# Reshaping a nanobody against a phage transcriptional regulator

A helical tyrosine, with methionine and glutamine a turn away and a glutamate just beyond, marks this site on a phage transcriptional regulator from Coprobacillus cateniformis. None of these nanobodies has been made or assayed; structures and binding effects alike are predictions.

Target: MSYQDTLDRKATIKVARRELNHFSDLLKLHETSSYNVGSPSYDSITTIVNYLNYDQKQLEKIIKKDKQFEAIMKVYNAIMKLSEEEMQVIYTRYILQYKNEDLDEILGYSERKRRRIMNNALFNIAIILHIEIKKD

Starting nanobody: EVQLVESGGGLVQAGGSLRLSCVASGIIVGKHQMAWYRQPPGNERDWVATIFSRKANYADSVKGRFTVSRDNAKNTLYLQMNSLEPEDTATYYCWDINSRIWGQGTLVTVSS

In silico complex, binder last:
């Protein structure tokens, strides 16, 4: 019996979905904060992602400027630990913020396959973030 | 600045083949989700294919006839179109899903 067999999968996915919705809301707030003048390259999630690959000290400066950035980075780092297909679906839905009804066409998955990948991704995110729900 | 420039369109007879190119700047094609769309004259833009990493998914209408590939050294996305039919006539667009940037399009006309 694996650890994952002790978990309430439906409840775990629900909590992860709530966490990712909150993460998406924080990303929107970050994009609309004080970056709307003179710095388009620093006004988006693309700028945040680029800093993860370039310079930790620049990342620290952004964190001090945006008190919410630590919360964003916790979830972002969890997303980056997913498998390629899981990351694709989560990234497109919650970071790029495409709508669910558009996702299947954009990514070229059947609704059934996209749902399976999404649910597996949410389950794994919950475990990585330590928010999984155990069975009664 | 992200730019996508399609080329390779033209007139081809039914049953023929054509390869479209999409040269990208400002992104790394191999790290992005990229798609091909087409817009038949007087109609809406239709999804053709999406590629991520080494995996591509295709619309049923082109599966088996069209192949998406890329050359990371040239930062170029390709669409190989075989067994072309008159209903494949459209302006073909390259799309970077991550940046939401579209190319200008390249016209493909398939004559009967």

Initially, the binder's CDR1 and CDR2 meet the target helix bearing Glu84, Gln88 and Tyr91, while CDR3 lies against target Leu96, Tyr98 and Ile106.

## N98G

In CDR3, Asn98 rests against target Leu96. Glycine here is likely detrimental to binding, relative to the starting design. It only grazes target Thr46 and Leu96, suggesting that the lost side chain provides useful packing.

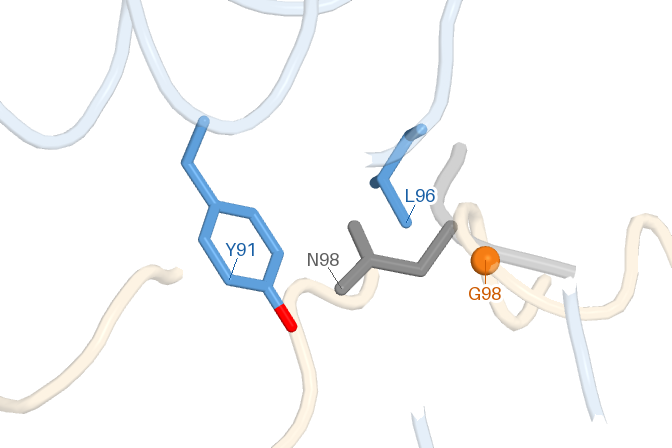
N98G near target Tyr91 and Leu96, with the old residue gray, the new orange and the target blue. Only one of the repeated predictions is pictured each time, with dashes for its possible hydrogen bonds; the discussion ignores those that don't recur across predictions.

## Q33R

CDR1's Gln33 hydrogen-bonds to target Gln88 and Thr92. Predicted binding with Q33R holds. Arginine keeps the Gln88 bond and exchanges the other for packing against Gln88 and Tyr91, apparently an even trade. Glutamine stays.

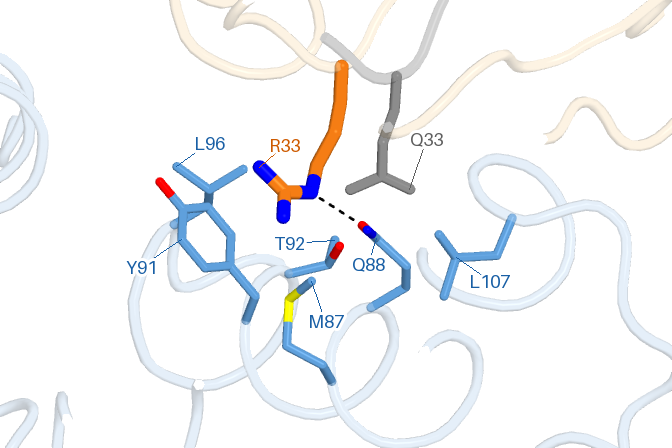
Q33R with target Gln88, Tyr91 and Thr92.

## K55W

Lys55 in CDR2 forms a salt bridge with target Glu85. With tryptophan, modelled affinity is improved, and the replacement is kept. Trp55 lies against target Glu84 and Glu85 and hydrogen-bonds to Gln88 and, through its backbone, Glu84. Binder Asn98 also gains a bond to target Tyr91. The salt bridge seems dispensable.

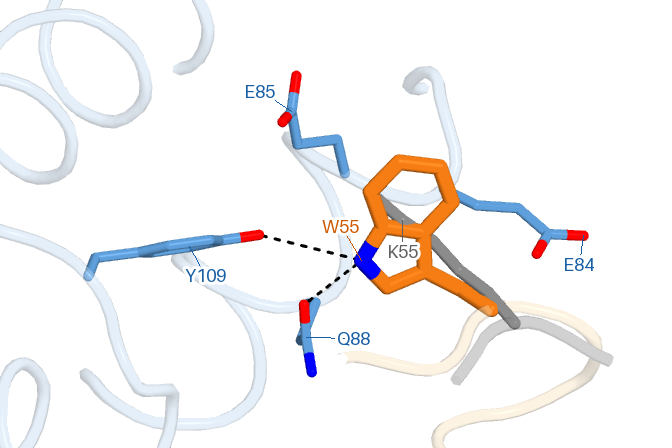
K55W with target Glu84, Glu85 and Gln88, the old binder superposed on the new pose.

## R54K

Neighbouring Arg54 pairs with the charge of target Glu84. With lysine, the binder should grip about as tightly as the best design so far. Lys54 hardly reaches Glu84, but binder Ser53 gains a hydrogen bond to it, perhaps compensating. Arginine stays.

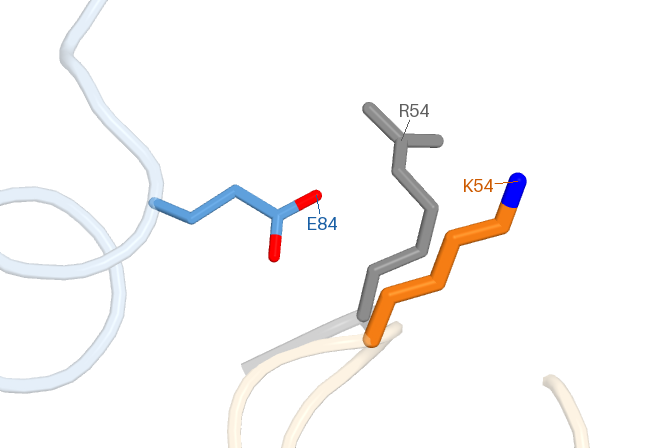
R54K beside target Glu84.

## W55D

Binder Trp55 contacts target Glu84, Glu85 and Gln88. Aspartate is likely detrimental to binding. It puts a carboxylate close to Glu84, where repulsion is plausible, and binder Phe52 loses its packing against target Met87 and Tyr91.

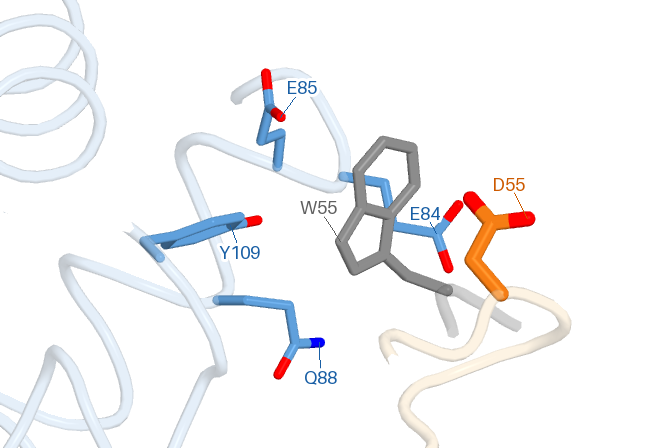
W55D with target Glu84, Glu85 and Gln88.

## S53D

CDR2's Ser53 now only brushes target Glu84. Computed binding with S53D worsens. The nanobody adopts a different pose, with Asp53 packing against and hydrogen-bonding to target Tyr91, possibly because an acid is unwelcome beside Glu84.

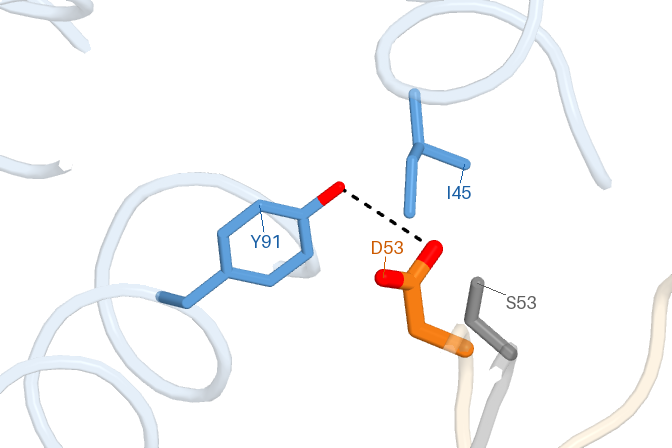
S53D with target Ile45 and Tyr91, the old binder superposed on the new pose.

## N57E

Asn57, also in CDR2, hydrogen-bonds here to target Gln88 and Tyr109. Predicted affinity with glutamate is severely compromised. No reliable pose emerges, so one can only infer that the longer, charged side chain fits this polar niche poorly.

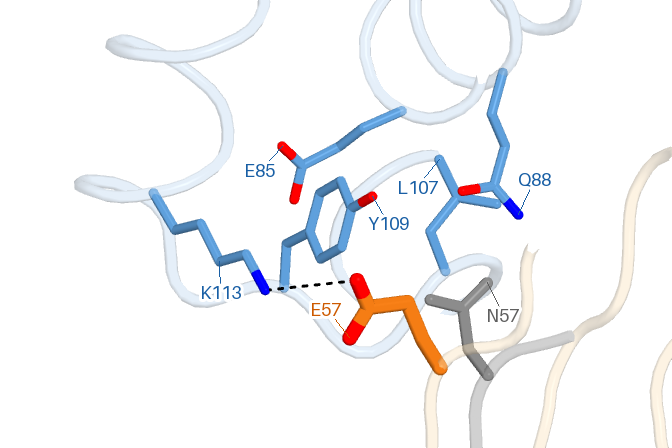
N57E with target Glu85, Gln88, Leu107 and Tyr109.

## N98L and S99V

In CDR3, Asn98 bonds to target Tyr91 and touches Leu96, while Ser99 skims target Tyr42 and Thr46. With both replaced, the binder is expected to grip far more loosely and cannot be placed with confidence. Losing the amide may matter, but neither replacement can be blamed individually.

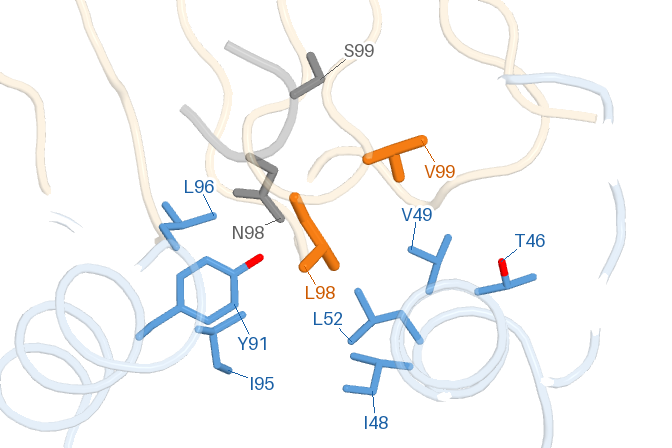
N98L and S99V with target Thr46, Tyr91 and Leu96.

## R54K and R100Y

Binder Arg54 pairs with target Glu84; CDR3's Arg100 lies against target Tyr42 and Tyr98, hydrogen-bonding to the latter and to the Leu96 backbone. This candidate is likely to bind much worse, and its pose is uncertain. Since R54K alone is neutral, suspicion falls on R100Y, whose phenol cannot reproduce arginine's several hydrogen-bond donors.

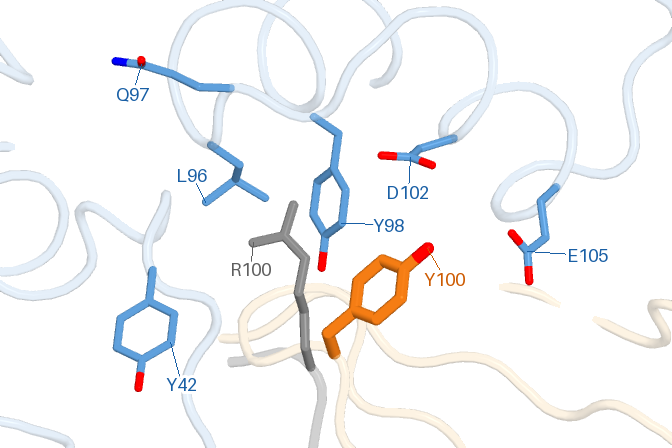
R100Y with target Tyr42, Leu96 and Tyr98.

## S53R

The best design so far still carries only K55W, and its Ser53 scarcely meets target Glu84. Predicted binding with S53R improves, and arginine is carried forward. It forms a salt bridge with Glu84, hydrogen-bonds to target Asn53 and packs against Leu52 and Met87. Binder Lys31 and His32 also engage the target loop at Tyr51, so the benefit may extend beyond charge pairing.

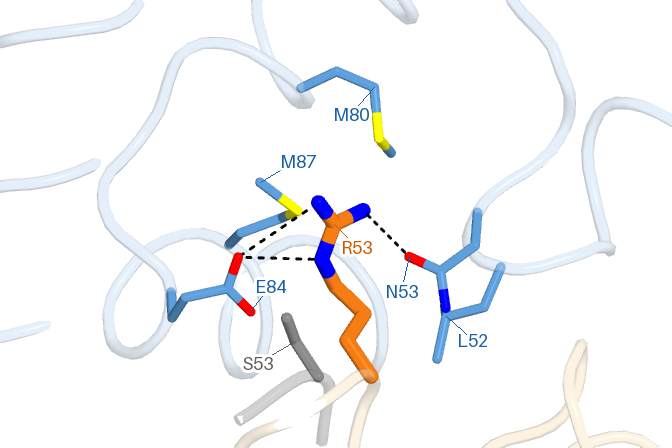
S53R with target Leu52, Asn53, Glu84 and Met87.

## N98Y

Binder Asn98 now bonds to target Tyr91 and the Asn50 backbone while touching Leu96. Modelled affinity with tyrosine is compromised. The ring packs against Asn50 and Leu96 but makes neither hydrogen bond, suggesting that bulk cannot substitute for a compact amide.

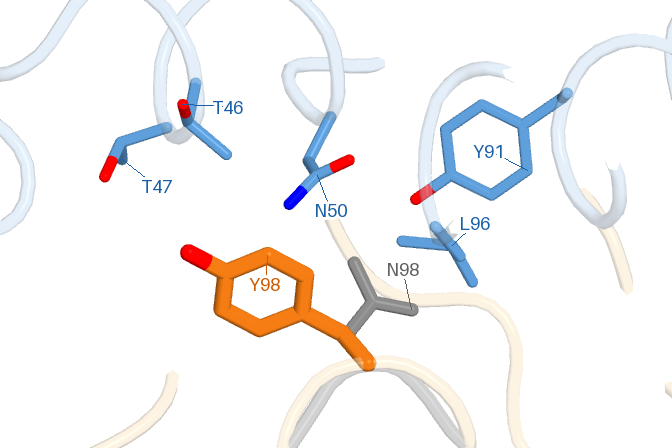
N98Y with target Asn50, Tyr91 and Leu96.

## K31F and W55N

CDR1's Lys31 leans on target Tyr51 and shares a backbone hydrogen bond with Leu52; binder Trp55 covers target Glu84, Glu85 and Gln88. With both replacements, the binder is expected to grip more tightly, and both are kept. Phe31 preserves lysine's contacts, Asn55 merely grazes Glu84, and binder Asn57 loses its bond to Gln88. These contacts do not explain the gain.

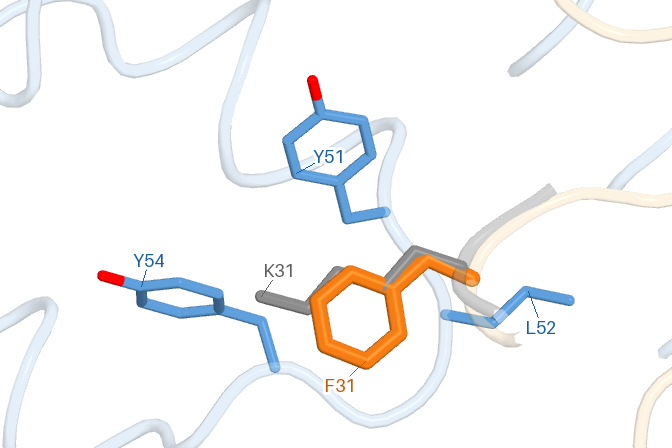
K31F with target Tyr51, Leu52 and Tyr54.

## F52N

CDR2's Phe52 nestles among target Leu52, Met87, Gln88 and Tyr91. Asparagine is likely to be highly detrimental to binding. No dependable pose results; presumably a small polar group cannot fill this largely hydrophobic space.

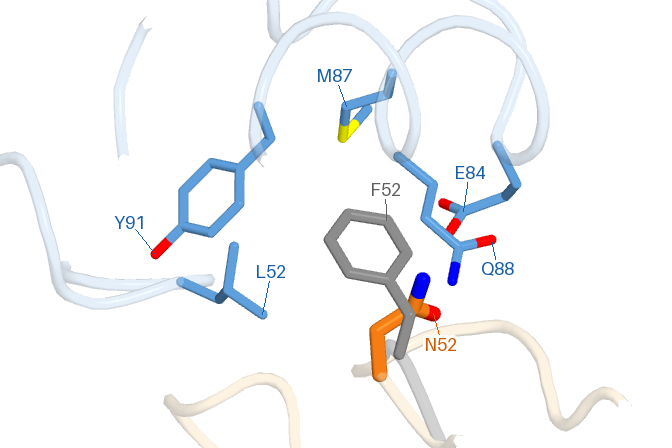
F52N superposed on the earlier pose, with target Leu52, Met87, Gln88 and Tyr91.

## F31K

This candidate restores lysine in place of binder Phe31, which contacts target Tyr51 and the Leu52 backbone. Computed binding holds. Lysine makes the same contacts, which points to W55N as the likelier source of the pair's earlier gain. Phenylalanine stays.

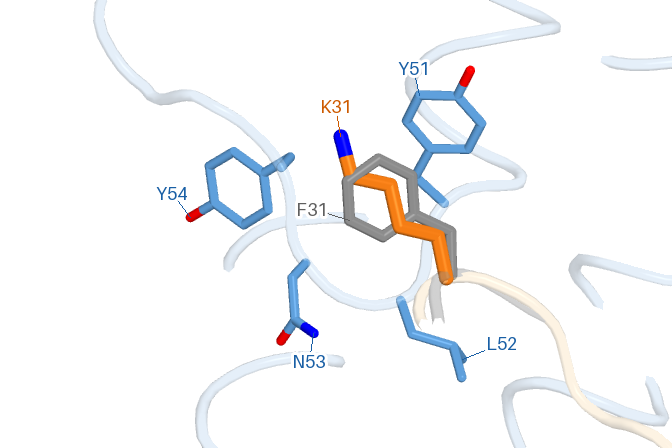
F31K with target Tyr51 and Leu52.

## F31N and R53I

Binder Phe31 meets target Tyr51 and Leu52, while binder Arg53 spans target Leu52, Asn53, Glu84 and Met87. Predicted affinity with both replaced is essentially unaltered. Asn31 bonds to target Asn50, and the backbones of binder Ile53 and Arg54 bond to Glu84, perhaps offsetting the lost salt bridge. Neither replacement is kept.

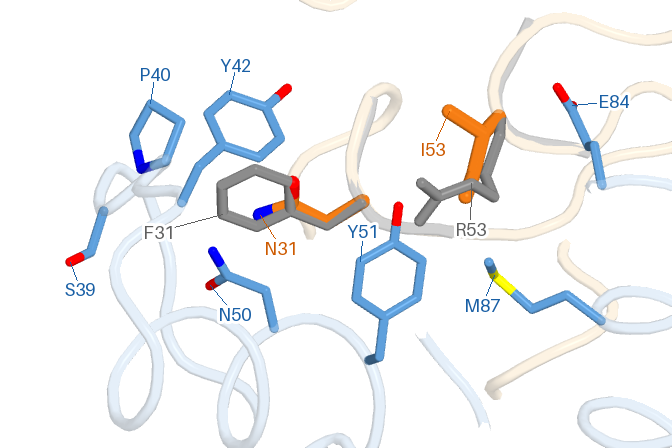
R53I and F31N with target Asn50, Tyr51, Glu84 and Met87, the old binder superposed on the new pose.

## F31Y

Here a hydroxyl is added to binder Phe31, the ring resting on target Tyr51. The expected grip is about as tight as that of the best design so far. Tyr31 shifts to target Asn53 and Tyr54, and binder Arg53 gains a bond to the target's Leu52 backbone. This loop seems to accept several arrangements, and phenylalanine remains.

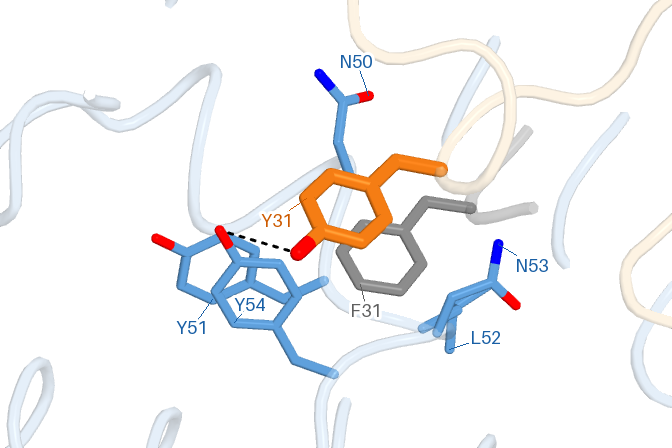
F31Y with target Tyr51, Asn53 and Tyr54.

## F52Y

The same hydroxyl is added to binder Phe52, amid target Leu52, Met87, Gln88 and Tyr91. It is likely very detrimental to binding, leaving no trustworthy pose. The site may offer the hydroxyl neither room nor a hydrogen-bond partner.

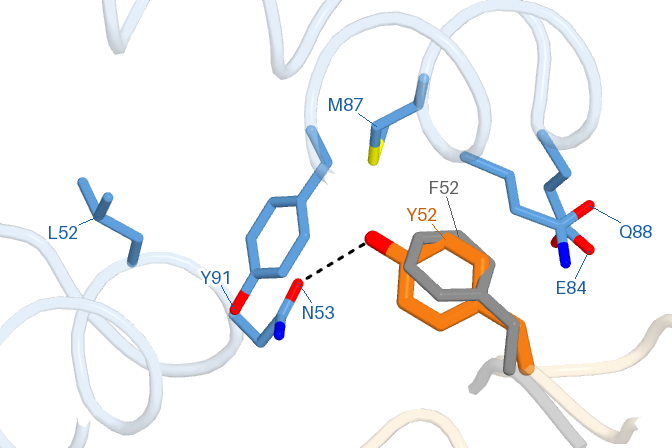
F52Y with target Leu52, Met87, Gln88 and Tyr91.

## What this target wants

The best design overall carries K31F, S53R and K55N, the last reached through tryptophan. It is predicted to bind far better than the start, with a confidently modelled interface.

Final nanobody: EVQLVESGGGLVQAGGSLRLSCVASGIIVGFHQMAWYRQPPGNERDWVATIFRRNANYADSVKGRFTVSRDNAKNTLYLQMNSLEPEDTATYYCWDINSRIWGQGTLVTVSS

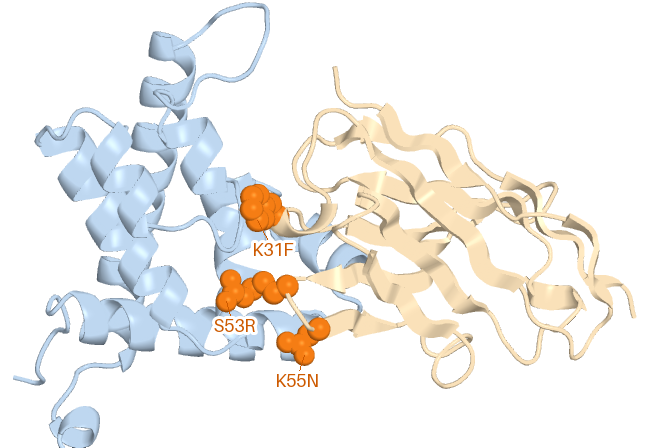
The final complex, with the target pale blue, the binder pale orange and side chains changed from the start as orange spheres.

The predictions favor phenylalanine at binder position 52, against target Met87 and Tyr91, with neither a small amide nor a phenol tolerated. They also favor binder Asn57, Asn98 and probably Arg100, which in the final model hydrogen-bond to the target backbone at Leu107, Asn50 and Leu96, respectively. Binder Trp47, Thr50, Trp95 and Ile97 hold the surface around target Ile106, though none is varied here.

Near target Glu84, the predictions favor arginine at binder position 53, although isoleucine serves alongside F31N, and an uncharged residue at 55, apparently best as asparagine. Binder position 31 is permissive, 33 accepts arginine, and 54 accepts lysine. They disfavor acids at binder positions 53, 55 and 57, and either stripping away Asn98's side chain or enlarging it to a ring.